Minibinder design against a BrnT family toxin

The target is a BrnT family toxin from an unclassified Massilia.

Target sequence: MLLWDENKRRQNLLSHGVDFALLEQSFGLPMQTEEDKTYAYGEQRLRSICWYYDRAVVVVWTPAGDDARIISSWKANHCETRKYLEEFSFPRSG

Starting binder: GFIAKDLSGEEDPIKLSTTVVFDFDSEIPTAWVLFELERESGKEILAIFKIDIEKENIKSVEDAVELGKELLVEELKKQGVSPEEIAKLLAQQ

Predicted starting complex, target first:
């Protein structure tokens, strides 16, 4: 289940065009995840490249028990998009 | 990266979605064609194909989609999916 701060959801939607409420399906699809080691407090931040409707997006989130707390999300750049598509594509057609 | 799934025994798909991504910045200009399958239980990525734009003479989104569908059909046939199931899947656009 996804959790978020509602004010941040609205700000993120206005600023980046990504609605946290719509990310649940992206978390059910293949994701490229890196650990963003946050300092000392035990707060772990993860940075994932995910598929969101017709594009790749970056999601910053932290584990919250069995849930994921969404911190921010924005459109992936060309390099990030290519990395996602390369990783999850079929072998080359020819 | 392979994302093909066994389609037998699954609930019927509701929608097949196609997305094309053009990448002209790589060494080889590329069209990526992504197919997503939506069921009542959720979405999945069915396949992502990498297409060489110059080699395949891709001039439009429609060209990429057409080739992508041909590649999808060939892959489904290799996995033993019946012609009837393939046709039903493609009709879910």

All structures and outcomes here are computed predictions, and none has been tested by experiment.

Round 1. The starting binder is the first parent, the design to beat. It receives I3T and L71D, at strand 1 and helix positions that make no steady contact with the target. The variant is predicted to bind about as well as the parent and is not kept. D71 forms a salt bridge with target R92, and binder V21 reaches target W51. The charge pair brings no evident gain, perhaps because water competes for it.

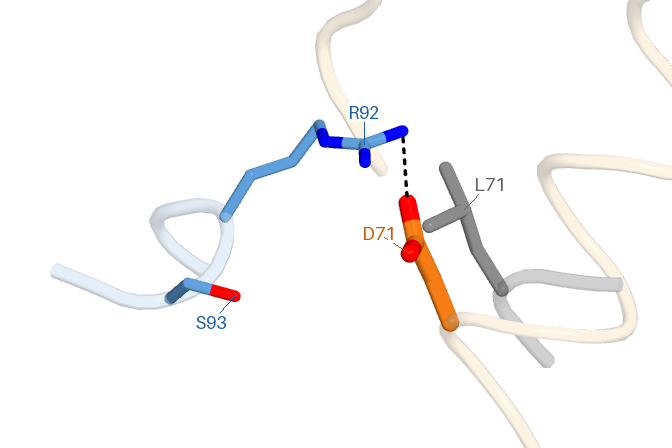
L71D with target R92 and S93; in close-ups the old side chain is gray, the new one orange and target residues blue. Dashes in these pictures mark polar contacts in a single prediction; the text goes by what most predictions agree on, which may be fewer bonds.

Round 2. F2V and V21F change strand 1 and strand 2 residues that rest against target F90 and L85, respectively. With both in place, modelled binding is weaker than the parent's. V2 loses steady contact, while F21 spreads across target H78, T81 and L85. The lost ring at position 2 or the added bulk at 21 could be responsible.

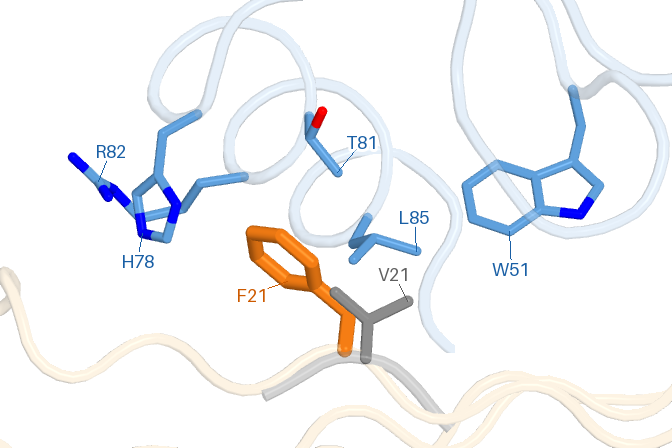
V21F with target W51, H78, T81, R82 and L85.

Round 3. I48L alters a strand 4 residue that nestles against target L85, F88 and S89 and shares a backbone hydrogen bond with F90. Predicted affinity falls far below the parent's. The variant cannot be placed reliably on the target. Leucine is just as hydrophobic, so shape probably matters: isoleucine's beta branch suits a strand and may support both the fit and the backbone pairing.

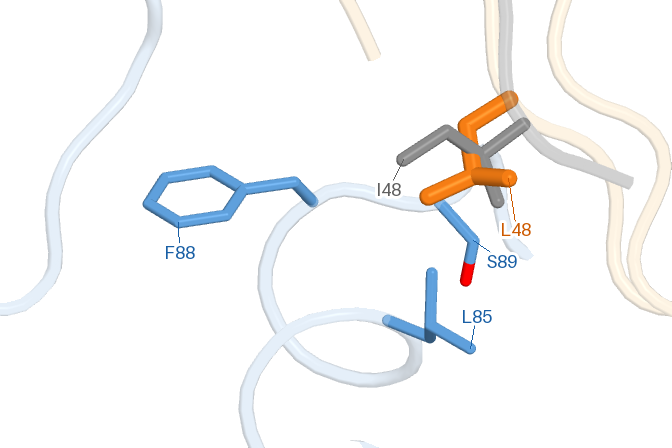
I48L with target L85, F88 and S89.

Round 4. I45K replaces a strand 4 residue lying against target L29, P30 and Y84. Introducing it sharply lowers predicted affinity. K45 touches target P30 and W51 but leaves L29 and Y84, and new contacts from binder F2, I3 and V21 do not compensate. A charged amine is likely a poor match for this largely nonpolar patch.

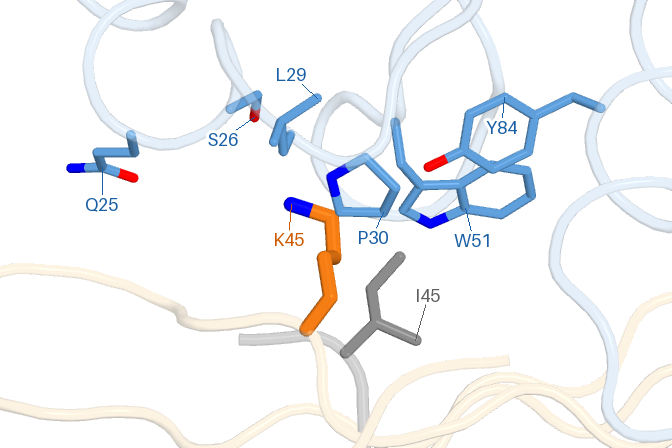
I45K with target Q25, S26, L29, P30, W51 and Y84.

Round 5. I3F enlarges a strand 1 residue that has no steady partner on the target. The mutation is predicted to be roughly neutral for binding, and the parent stays. F3 reaches target F90, but that ring already has several binder neighbors, so another may add little.

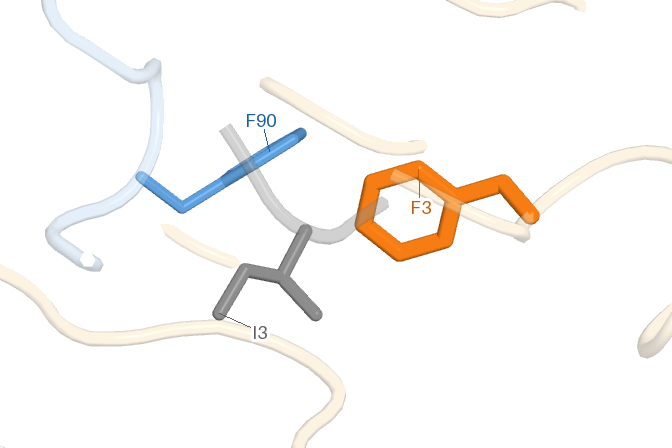
I3F with target F90, the old binder laid onto the new pose.

Round 6. D25S shortens a loop residue that only grazes target H78 and R82. Its predicted effect on binding is strongly unfavorable. No dependable pose emerges. So light a contact hardly explains the loss, though the carboxylate may complement the nearby arginine or hold the loop in shape.

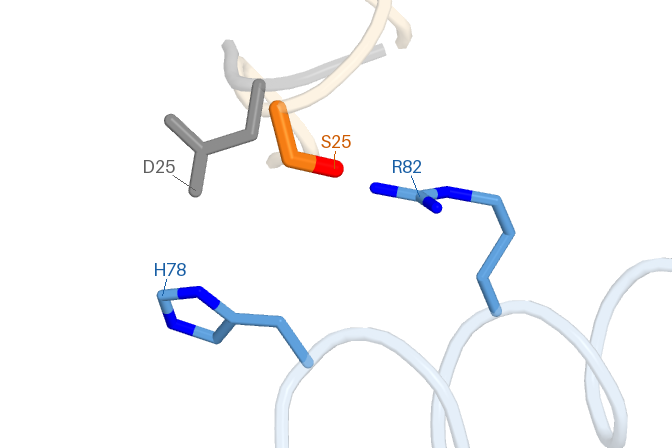
D25S with target H78 and R82, the variant laid onto the parent's pose.

Round 7. E38Y in strand 3 and L71Q in the helix change residues without steady target contacts. The variant shows a large loss of predicted affinity. Its position on the target is uncertain, and the contacts offer no explanation. Position 71 accepts aspartate in round 1, which casts some suspicion on E38Y without isolating it.

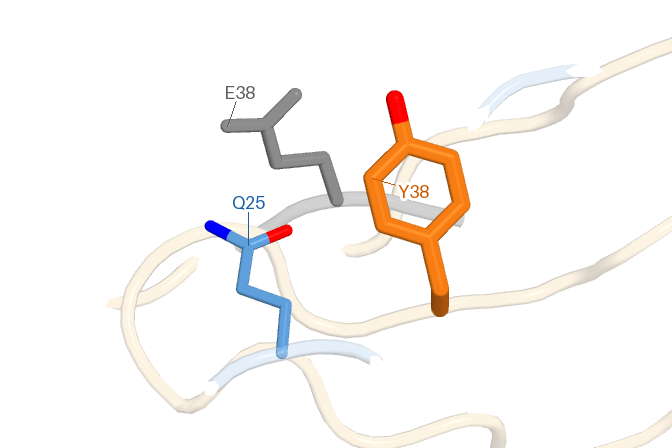
E38Y with target Q25, the variant laid onto the parent's pose.

Round 8. F49Y in strand 4 and E75V in the helix alter residues that both lean on target F90. With these in place, the target is predicted to be held far less well. Y49 still meets F90 and binder I3 joins it, but V75 loses touch. The added hydroxyl may be awkward to bury, or valine may be too short and too poor a helix former.

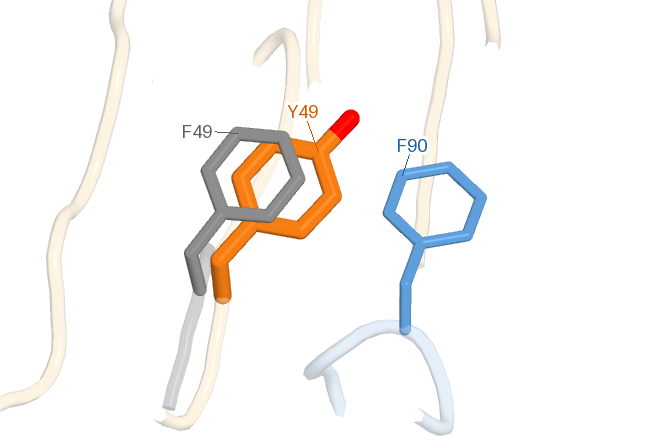
F49Y with target F90.

Round 9. P29K changes a binder loop residue with no steady contact, and I45K again replaces the isoleucine against target L29, P30 and Y84. Predicted affinity is greatly diminished. Binder K29 finds no partner, and K45 meets target L29, P30 and W51 but not Y84. Binder G1 gains a backbone hydrogen bond to target F88, and binder F2 reaches P30 and F88. Given round 4, I45K probably suffices to explain the loss.

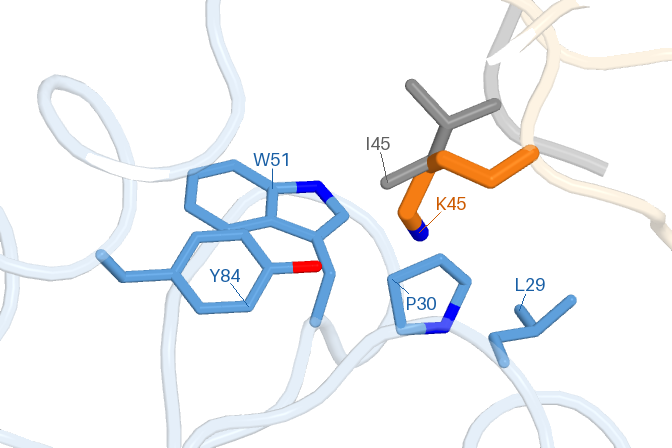
I45K with target L29, P30, W51 and Y84.

Round 10. E75L swaps the helix glutamate that lies against target F90. The binder keeps about the same predicted affinity, and the parent is unchanged. L75 preserves the contact that valine loses in round 8, suggesting that reach matters more here than charge.

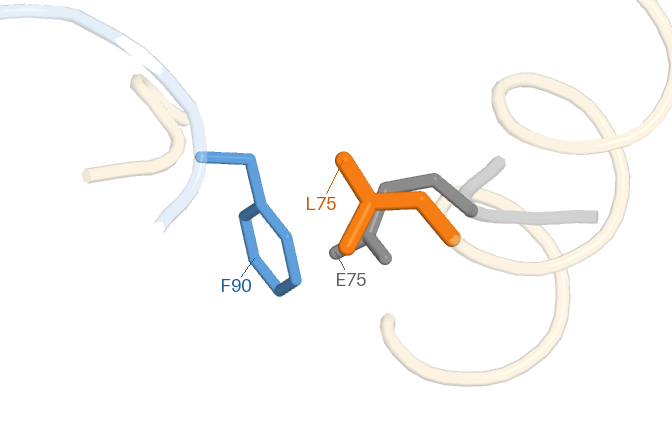
E75L with target F90.

Round 11. T19I changes a strand 2 residue resting against target D54. The mutation is predicted to benefit binding, and the variant becomes the parent. I19 still touches D54, while binder F2 gains target P30 and F88 and binder I3 gains F90. Isoleucine keeps the beta branch and adds nonpolar surface, which may help seat the neighboring strand 1. Similar gains occur in weaker variants, however, so they are not a full explanation.

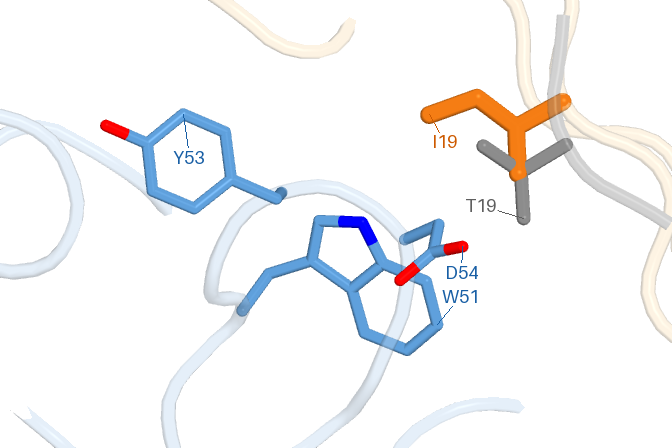
T19I with target W51, Y53 and D54.

Round 12. E10F alters a loop residue with no steady contact, and W32Y a strand 3 residue covering target L85, E86 and S89. The predicted effect on binding is unfavorable. F10 finds no partner, while Y32 keeps L85 and E86, hydrogen bonds to E86 and gives up S89. An unpartnered phenyl ring in a loop may be costly, but this round cannot separate the mutations.

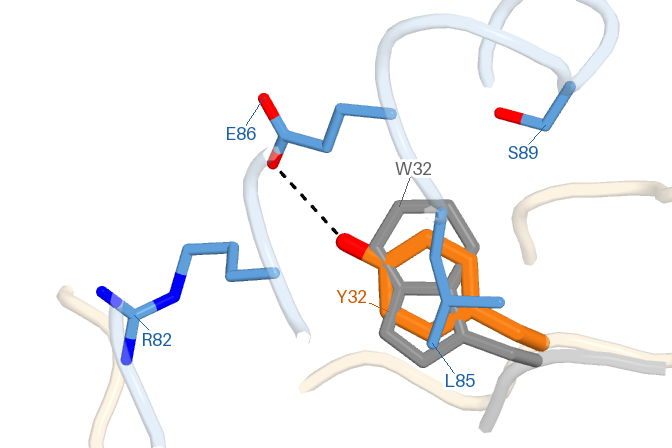
W32Y with target R82, L85, E86 and S89.

Round 13. F2K replaces the ring now lying against target P30 and F88, and W32Y again changes the residue over L85, E86 and S89. The variant loses predicted affinity. Y32 behaves as in round 12, K2 makes no steady contact, and binder G1 loses a backbone hydrogen bond to target S89. Together with round 2, this hints that F2 helps hold down the start of the chain.

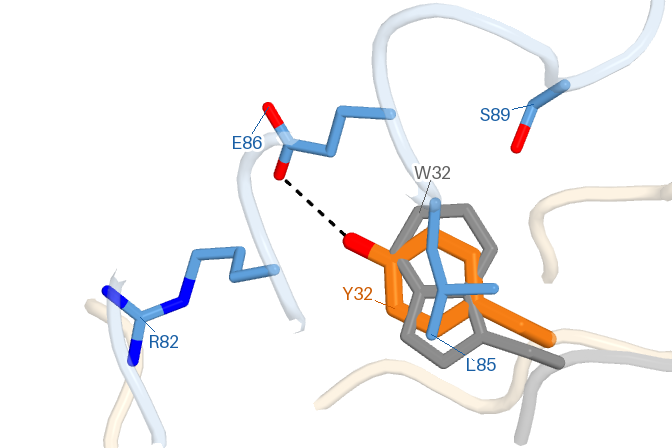
W32Y with target R82, L85, E86 and S89.

Round 14. L34N changes a strand 3 residue touching target W51 and L85, and K50E reverses the strand 4 charge that pairs with target E86. With both in place, modelled binding is far weaker. The complex has no trustworthy arrangement. Either mutation could be the cause, since one puts a polar amide on a hydrophobic patch and the other sets like charges together.

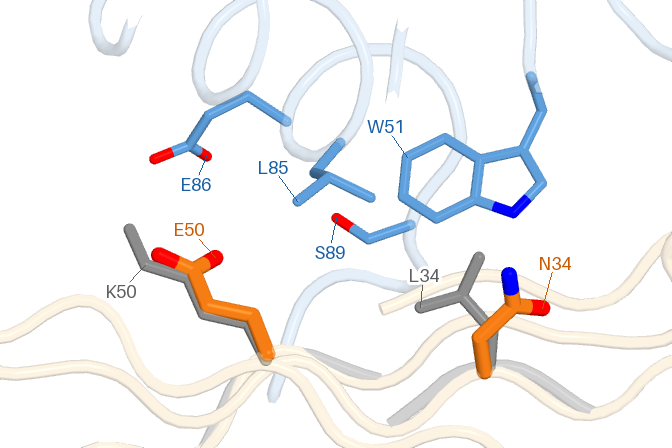
K50E and L34N with target W51, L85, E86 and S89, the variant laid onto the parent's pose.

Round 15. I14T changes a loop residue with no steady contact, and E44K a strand 4 residue that just brushes target L29. Predicted affinity improves, and this variant becomes the parent. T14 lightly touches target L22 and Q25, and K44 skims Q25, G28 and L29. The pose shifts: binder F2 moves from target P30 and F88 to H78, T81 and R82, and binder G1 loses its backbone bond to target S89. The gain may come from this reseating, and neither mutation can be credited alone.

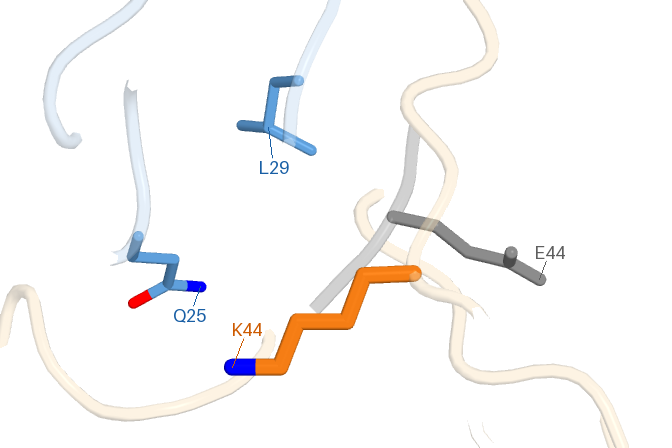
E44K with target Q25 and L29.

Round 16. P13F replaces a loop proline resting against target Y53, and W32Y again alters the residue over target L85, E86 and S89. Introducing the pair lowers predicted affinity. F13 loses Y53, and Y32 again trades S89 for a hydrogen bond to E86. Proline's rigid ring may both shape the loop and fit the tyrosine's face.

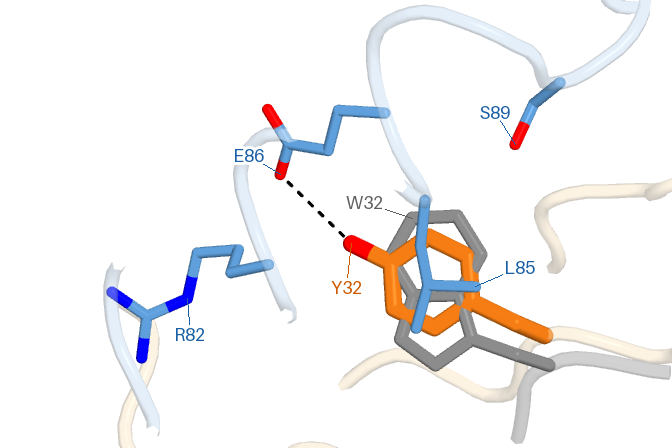
W32Y with target R82, L85, E86 and S89.

Round 17. W32Y alone replaces the tryptophan against target L85, E86 and S89. It is predicted to be about neutral for binding and is not kept. Y32 touches L85 and S89 and hydrogen bonds to E86, while binder K50 gains a backbone hydrogen bond to target F90 and binder A47 loses contact with it. This points to P13F as the liability in round 16 and, less firmly because the parent differs, to E10F and F2K in rounds 12 and 13.

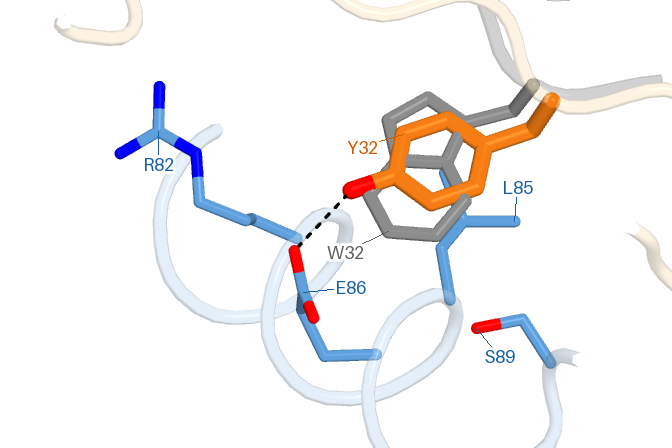
W32Y with target R82, L85, E86 and S89.

The best design comes from round 15 and carries I14T, T19I and E44K. It has a confidently modelled interface and is predicted to bind far better than the starting binder.

Final binder: GFIAKDLSGEEDPTKLSTIVVFDFDSEIPTAWVLFELERESGKKILAIFKIDIEKENIKSVEDAVELGKELLVEELKKQGVSPEEIAKLLAQQ

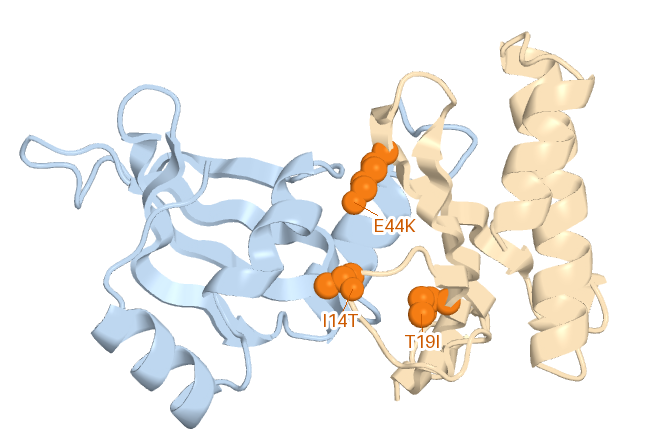
The final complex, with the target pale blue, the binder pale orange and side chains that differ from the start as orange spheres.

The predictions favor a binder sheet that covers the target's hydrophobic side chains and pairs with its backbone at F90. Binder I48 supplies that pairing and fits against target L85, F88 and S89, where even leucine does poorly. Binder V21, L34 and L46 cover target W51, while A47, F49 and E75 surround target F90. Position 32 accepts tryptophan or tyrosine, and position 75 glutamate or leucine. Isoleucine is preferred to threonine at 19, and to lysine at 45 as tested on the starting binder.

Around this core, the predictions favor keeping binder D23 against target R82, K50 against target E86, and D25 hydrogen bonded to target H78. They also favor an aromatic ring at binder position 2, proline at 13 beside target Y53, and the T14 and K44 pair. They argue against putting charged or polar groups on the hydrophobic patches, removing the complementary charges, or counting on an extra peripheral contact to improve binding.